# Side-chain replacements in a nanobody against TagF

The target was TagF, a type VI secretion system-associated protein from Paracoccaceae: MAGGFGAFGKMPAVGDFFRIAPPPGFVEAWDPWLQQALLTGQQAFGGGWDAVYMSAPIWRFTLAAGVAGPTSVIGVLMPSVDRVGRRFPLTLACGMAPGPIGPVHFANDALFEALEDLALAALDDGMTRDKLAEGLAPLPAPVRPGALTRLARAGQTVIGIGASPLQAGLAAAHIGAIAGGQSLWSAELNGRSRLMLCSGLPGMAEIPAVFDVAAAAWNEEVGA

The starting binder was a 119-residue nanobody: QWQLVESGGGLVQAGGSLRLSCTASGFTSRILFMGWYRQTAGNEREWVAFIFGESATAYADSVKGRFTISRDNAKNTVYLQMNSLKPEDTAVYYCAAYELKSGSQNEYWGQGTPVTVSS

Predicted structure:
Amino acid sequence: MAGGFGAFGKMPAVGDFFRIAPPPGFVEAWDPWLQQALLTGQQAFGGGWDAVYMSAPIWRFTLAAGVAGPTSVIGVLMPSVDRVGRRFPLTLACGMAPGPIGPVHFANDALFEALEDLALAALDDGMTRDKLAEGLAPLPAPVRPGALTRLARAGQTVIGIGASPLQAGLAAAHIGAIAGGQSLWSAELNGRSRLMLCSGLPGMAEIPAVFDVAAAAWNEEVGA
Amino acid sequence: QWQLVESGGGLVQAGGSLRLSCTASGFTSRILFMGWYRQTAGNEREWVAFIFGESATAYADSVKGRFTISRDNAKNTVYLQMNSLKPEDTAVYYCAAYELKSGSQNEYWGQGTPVTVSS
Repeated sequence: MAGGFGAFGKMPAVGDFFRIAPPPGFVEAWDPWLQQALLTGQQAFGGGWDAVYMSAPIWRFTLAAGVAGPTSVIGVLMPSVDRVGRRFPLTLACGMAPGPIGPVHFANDALFEALEDLALAALDDGMTRDKLAEGLAPLPAPVRPGALTRLARAGQTVIGIGASPLQAGLAAAHIGAIAGGQSLWSAELNGRSRLMLCSGLPGMAEIPAVFDVAAAAWNEEVGA
Repeated sequence: QWQLVESGGGLVQAGGSLRLSCTASGFTSRILFMGWYRQTAGNEREWVAFIFGESATAYADSVKGRFTISRDNAKNTVYLQMNSLKPEDTAVYYCAAYELKSGSQNEYWGQGTPVTVSS
């Protein structure tokens, strides 16, 4: 079954913003957030902003329903430019029925890899809006693993892993304890993994971490 | 196995020009980002220019209008045309390539080519 993947943002082959079948209500939340994120990044990095933006990692993300429109959303976010070099990220994304985002995020590595490959291909001169749509069309629906079994005993949590990778099961158990309206983000650059869980979309404090895997936010004290 | 080899560096007077080349071996169509950095003694590497895909480009403010990055995919080579050179452009110039492999993003670096701009 086709997953109904769409796109929003900029790519070098297109002279301005474009859309391909984005999830309902998604762009109305996502576009203002990206505009603010770019402004925040520019302010945070000053004269270094161009280098930070252009070398920022591709992010994998999964959003709870209500965070950016009425559906849950899964996708990738990549730095991009339009035909004349104006900066704005490219997003590839698909809507999903509401449900726990942790299991979905960690169960879809193959889908995320395909999305990352397609996003990078959008930077080629031969790529067009129609060819991007053709690349999106055969992408499968996200795998939606079932609920995890959780056993509680004497103040401990024991997790039964039914079908998902073990890391996904552990992450889902702990992420599920955080109140709703969440977004989950992951990236890997130069062997450094970054994982971010936000209430809603990343705010001003988190935005430098989105663009720079070395940002101060990644080095803040834990548990002090 | 990737290998990036820079060439074209040297000594030039201020106002002059140089063209740097970076040839990738082992390169496939999966390497979509390539670029140039430079480093002066005692400082961190500084971004200079990126080329995305076949022709989309971006430049540091310090070099806009003077430097041009280009790519020849038939030769697996990226070029940096440096015009109106200034003494502050003196540095070791490094070619970089950005690879996406199995969900992991990695940067690879050449050995560097020294450029000296005399006043």

Let's begin with the site, numbering each chain sequentially rather than by antibody convention. TagF offered hydrophobic side chains, including Met54, Ile58, Leu120 and Leu123, alongside acidic ones such as Glu116, Asp124 and Glu188. All the structures and binding outcomes here came from computation, not experiment. Each step altered the running best, initially the starting nanobody.

## 1. Leucine 100 to serine, serine 102 to lysine

Both residues sat in CDR3, the third binding loop. Their contacts were unknown, because the starting design could not be placed reliably on TagF.

Of the two designs, the better predicted binder was the running best. The variant's placement was also uncertain, leaving no structural explanation.

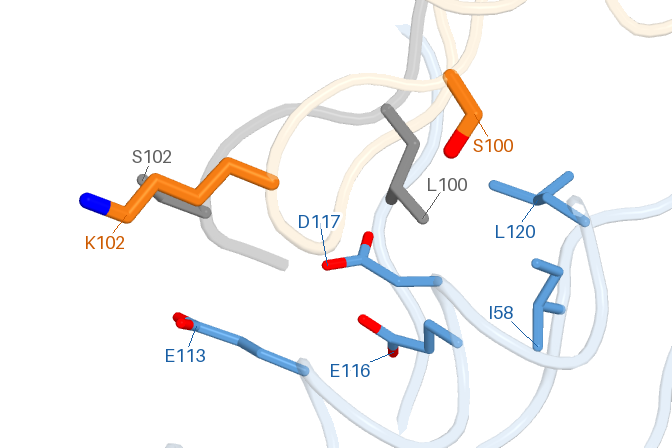
Leucine 100 to serine and serine 102 to lysine near TagF's Glu113 and Leu120, with old side chains gray, new ones orange and target residues blue. Here and below, any dashes link polar atoms that lie close in one sampled model; a bond that most other predictions lack is treated as absent in the text.

## 2. Leucine 32 to tyrosine, serine 104 to arginine

These residues, in CDR1 and CDR3 respectively, likewise had no known partners.

We'd expect stronger binding from this variant, and it became the running best. Tyr32 rested against TagF's Leu120, and Arg104 formed a salt bridge with TagF's Glu188. The broad ring, the complementary charge or both may have helped settle the nanobody.

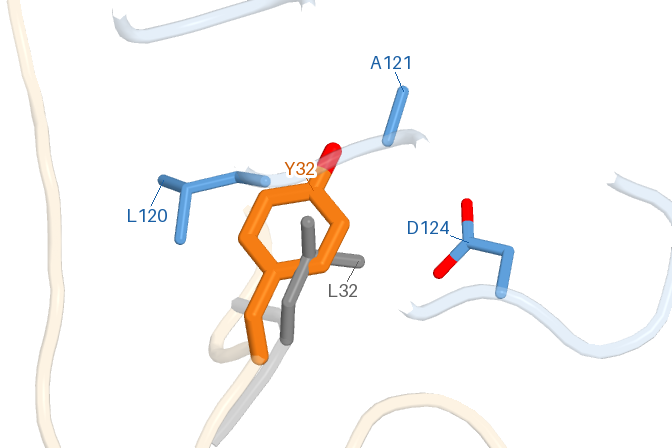
Leucine 32 to tyrosine, beside TagF's Leu120, Ala121 and Asp124.

## 3. Serine 102 to lysine, asparagine 106 to threonine

In CDR3, Ser102 grazed the target's Glu113, while Asn106 brushed its Leu189, Asn190 and Gly191.

So edited, the nanobody was predicted to bind about as strongly, and neither replacement was kept. Lys102 lay against the target's Glu113 without a salt bridge, and Thr106 skimmed its Asn190. Both side chains seemed peripheral.

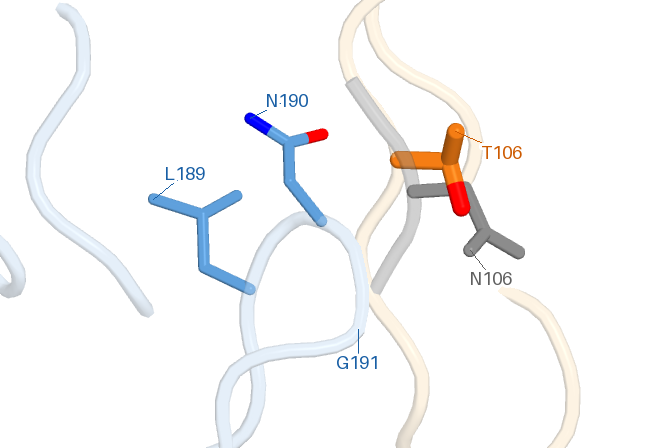
Asparagine 106 to threonine, beside TagF's Leu189, Asn190 and Gly191.

## 4. Leucine 100 to serine, glutamate 107 to alanine

Still in CDR3, Leu100 leaned on TagF's Glu116 and Leu120, and the backbone of Glu107 hydrogen-bonded to TagF's Asn190.

With these replacements, the modelled hold loosened, so the running best stood. Ala107 kept the backbone bond, and the binder's Gln105 gained one to the backbone of TagF's Glu188, but Ser100 scarcely reached Leu120. Lost hydrophobic contact was a plausible cause, though this pair could not isolate it.

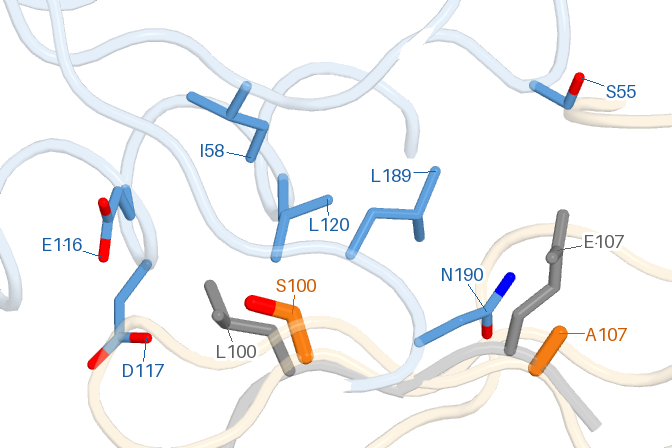
Leucine 100 to serine and glutamate 107 to alanine, with TagF's Glu116, Leu120 and Asn190.

## 5. Phenylalanine 52 to lysine

Now to CDR2, where Phe52 sat against the target's Met54.

Taken on its own, this replacement appeared to favor binding greatly in the predictions, and it was carried forward. Lys52 hydrogen-bonded to the backbones of TagF's Met54 and Pro79 while lying along Met54 and Leu123. The binder's Arg30 also gained contact with TagF's Leu120, and Tyr32 with TagF's Ala56 and Ile58. Lysine probably suited this spot because its carbon chain can meet hydrophobic neighbors while its amine reaches backbone oxygens.

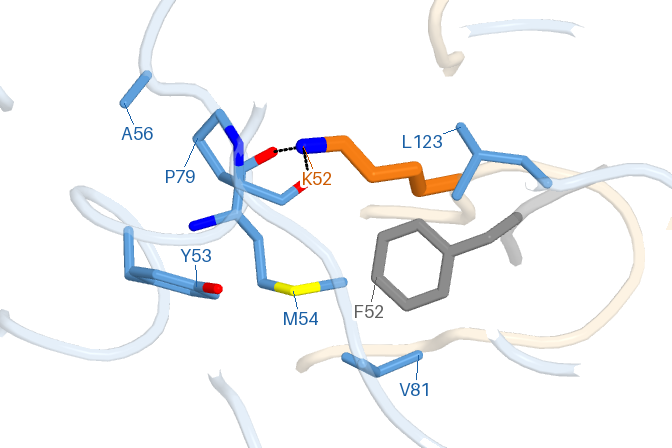
Phenylalanine 52 to lysine, among TagF's Met54, Pro79 and Leu123.

## 6. Lysine 52 to isoleucine

This step exchanged that lysine, with its bonds to TagF's Met54 and Pro79, for a branched hydrocarbon.

One would expect the variant to bind far more weakly than the running best, so lysine stayed. Ile52 touched the target's Pro12, Met54, Val81 and Leu123, but the hydrogen bonds vanished, the nanobody shifted, and its Tyr32 lost contacts. Given phenylalanine's showing too, hydrophobic contact alone seemed insufficient here.

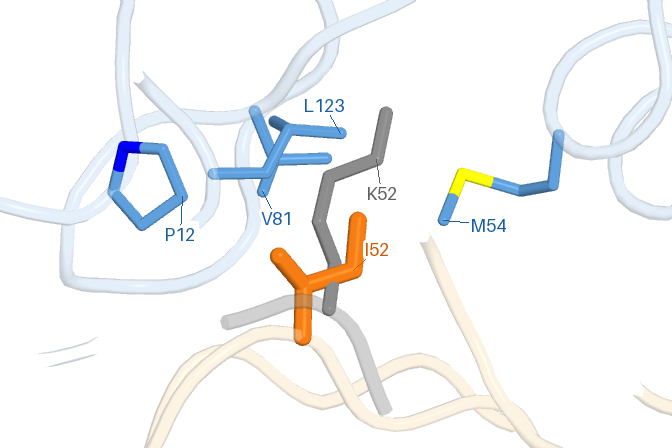
Lysine 52 to isoleucine near TagF's Pro12, Met54, Val81 and Leu123, with the old binder overlaid on the new pose.

## 7. Glutamine 105 to lysine

Gln105, in CDR3, nestled against TagF's Pro57 and Ile58 and hydrogen-bonded to the latter's backbone. Its own backbone paired with those of TagF's Glu188 and Asn190.

Between running best and variant, the computed advantage lay with the running best, which remained. Lys105 found no lasting contact. Glutamine's amide, able to both donate and accept hydrogen bonds, probably helped anchor the loop.

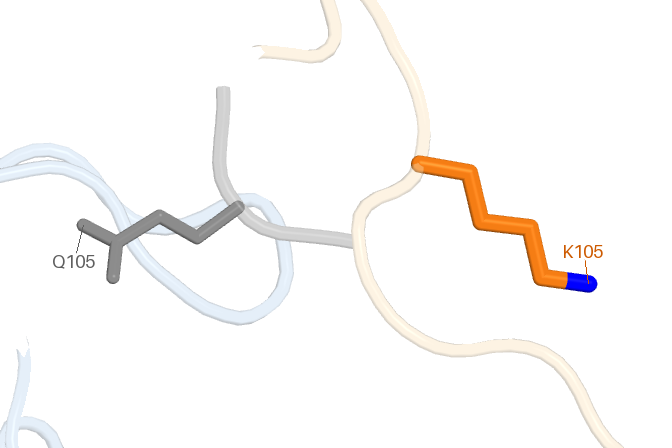
Glutamine 105 to lysine, with the old binder overlaid on the new pose and no target residue near enough to draw.

## 8. Leucine 100 to serine

Here Leu100, still against TagF's Glu116 and Leu120, was replaced alone.

Expected binding was weaker than the running best's, and leucine stayed. Ser100 only grazed Leu120, and the binder's Tyr32 lost contact with TagF's Ala56, Ile58 and Met78. A small polar side chain apparently made a poor substitute beside this hydrophobic patch.

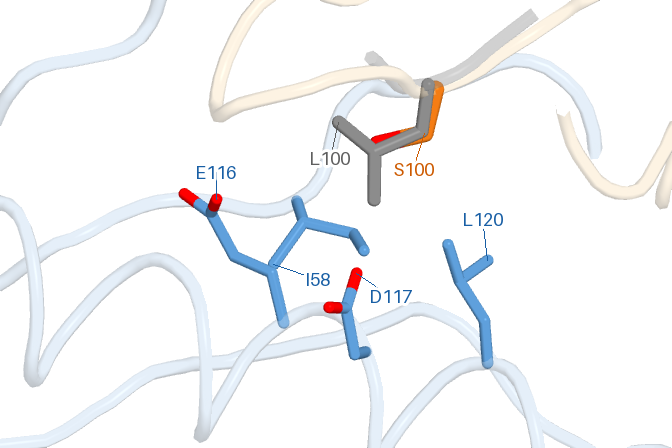
Leucine 100 to serine, near TagF's Ile58, Glu116 and Leu120.

## 9. Arginine 104 to phenylalanine

By now, Arg104 in CDR3 made only glancing contact with the target's Glu188 and Gly191.

Edited this way, the nanobody was predicted to bind less strongly, so arginine was retained. Phe104 pressed against Glu188, but the binder's Tyr32 lost TagF's Leu123, and its Glu107 lost a hydrogen bond to TagF's Asn190. Positive charge may have suited this acidic neighborhood even without a salt bridge.

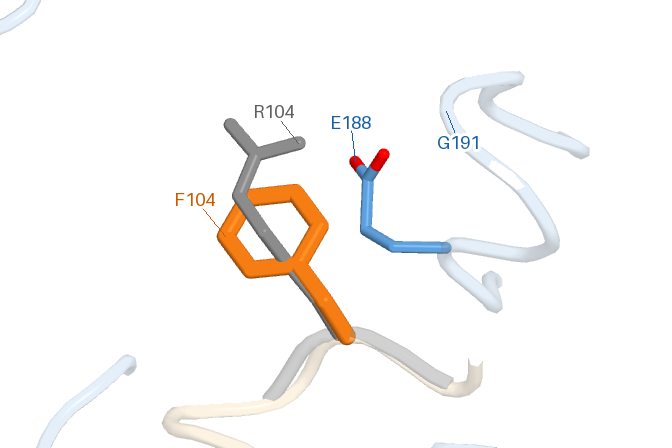
Arginine 104 to phenylalanine, beside TagF's Glu188 and Gly191.

## 10. Phenylalanine 33 to leucine

Back in CDR1, Phe33 rested on TagF's Ser55.

With leucine, the modelled hold tightened, giving a new running best. Leu33 kept that contact, the binder's Tyr98 joined it at Ser55, and its Gln105 reached TagF's Leu189, although its Tyr32 lost TagF's Ala56, Ile58 and Met78. Perhaps the smaller side chain let CDR3 settle closer.

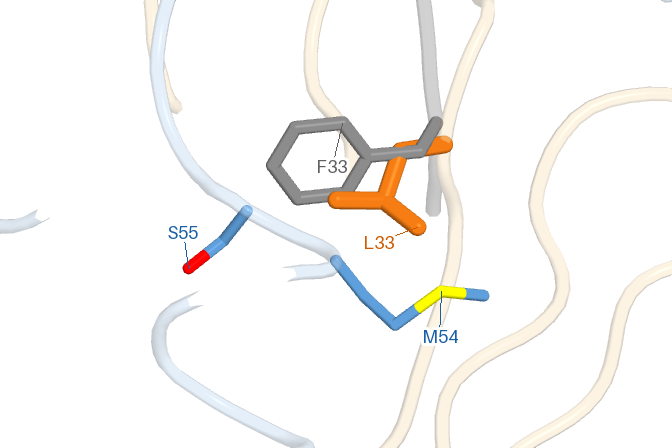
Phenylalanine 33 to leucine, beside TagF's Met54 and Ser55.

## 11. Glutamate 107 to alanine

Glu107, in CDR3, used its backbone to bond with the target's Asn190.

By itself, the replacement appeared roughly neutral for predicted binding, and it was not adopted. Ala107 made the same bond, suggesting that the side chain mattered little and that serine had caused the loss in step 4.

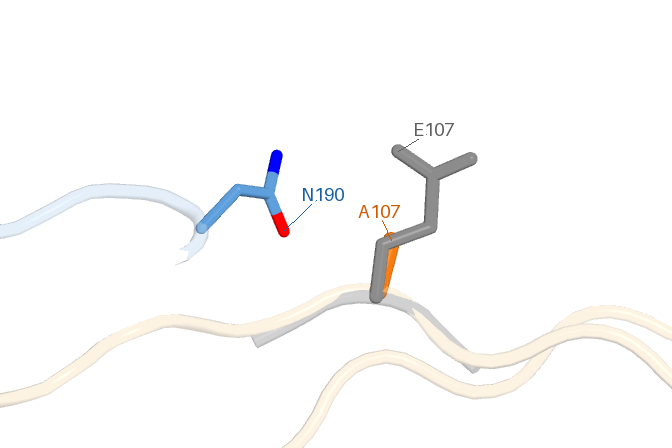
Glutamate 107 to alanine, beside TagF's Asn190.

## 12. Tyrosine 59 to phenylalanine

Tyr59, in CDR2, just brushed TagF's Asp50.

One would expect this variant to bind about as tightly as the running best, which stood. Phe59 made the same faint contact, so the hydroxyl probably contributed little.

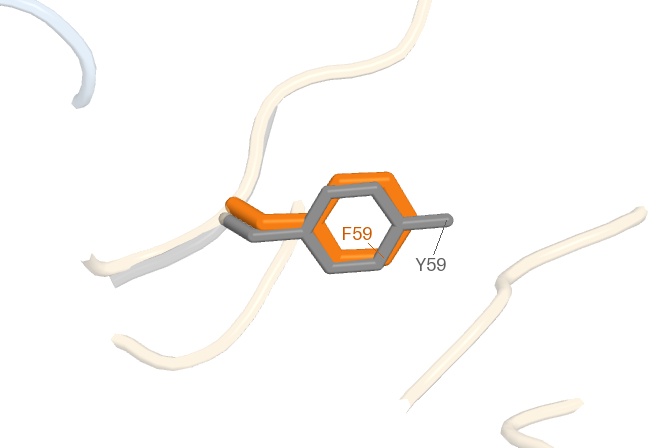
Tyrosine 59 to phenylalanine, with no target residue near enough to draw.

## 13. Leucine 100 to glycine, arginine 104 to lysine

In CDR3, Leu100 lay against TagF's Glu116 and Leu120, while Arg104 skimmed its Glu188.

Of running best and variant, neither was the clearly better predicted binder, and nothing was carried forward. Gly100 hardly reached Leu120, but Lys104 settled against Glu188. The binder's Tyr32 and Glu107 gained contacts while its Gln105 and Asn106 lost some. Lysine may have offset the missing leucine, or glycine may have been tolerated better than serine; the pair could not tell us which.

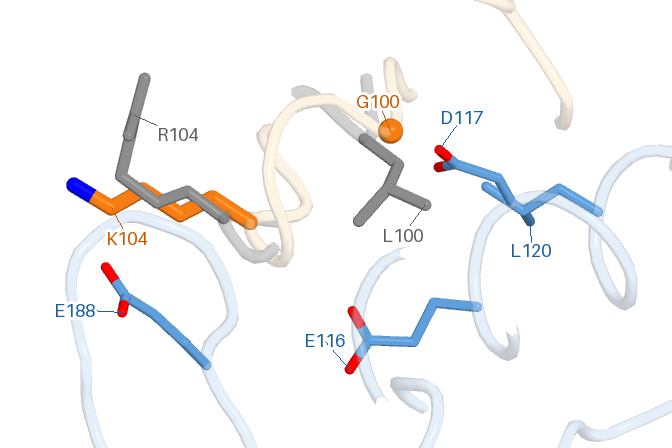
Leucine 100 to glycine and arginine 104 to lysine, with TagF's Glu116, Leu120 and Glu188.

## 14. Tyrosine 32 to phenylalanine, phenylalanine 50 to glutamate

Tyr32 in CDR1 touched the target's Leu120, and Phe50 in CDR2 covered its Ala51 and Ser55.

For this variant, we'd expect weaker binding than the running best's, and it was set aside. Phe32 still met Leu120, while Glu50 contacted TagF's Met54 and hydrogen-bonded to Ser55. Partly burying a charge may have cost more than that bond repaid, but the lost tyrosine hydroxyl could also have mattered.

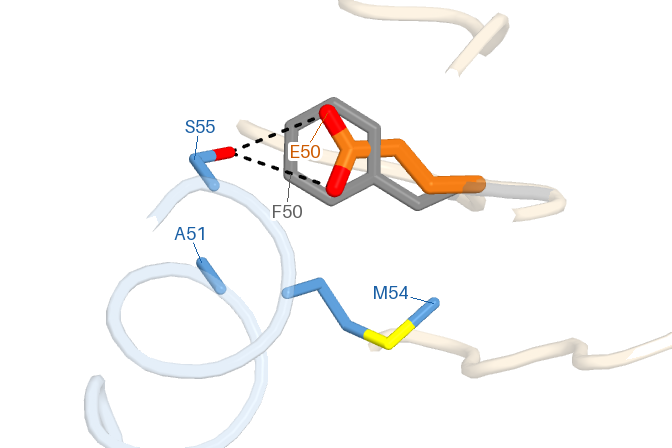
Phenylalanine 50 to glutamate, beside TagF's Ala51, Met54 and Ser55.

## What the predictions favored

The overall best came from step 10: QWQLVESGGGLVQAGGSLRLSCTASGFTSRIYLMGWYRQTAGNEREWVAFIKGESATAYADSVKGRFTISRDNAKNTVYLQMNSLKPEDTAVYYCAAYELKSGRQNEYWGQGTPVTVSS

It carried leucine 32 to tyrosine, phenylalanine 33 to leucine, phenylalanine 52 to lysine and serine 104 to arginine. Its interface was confidently modelled, and its predicted binding far exceeded the start's.

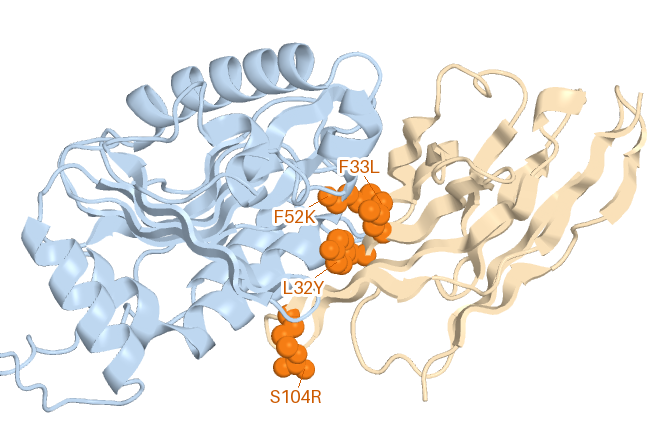
The final complex, with TagF pale blue, the nanobody pale orange and side chains differing from the start as orange spheres.

So what did TagF want? Above all, the predictions favored side chains that bonded to its backbone: lysine at binder position 52 and glutamine at 105. Around these, they favored leucine over phenylalanine at 33, probably a positive charge at 104, and keeping Tyr32 and Phe50 together. Leucine beat serine at 100, although glycine was tolerated alongside Lys104. The replacements at 59 and 107, and at 102 and 106 together, made little difference.

The choices to avoid, by these predictions, were a purely hydrophobic residue at binder position 52, lysine at 105, serine at 100, phenylalanine at 104, and glutamate at 50 paired with phenylalanine at 32.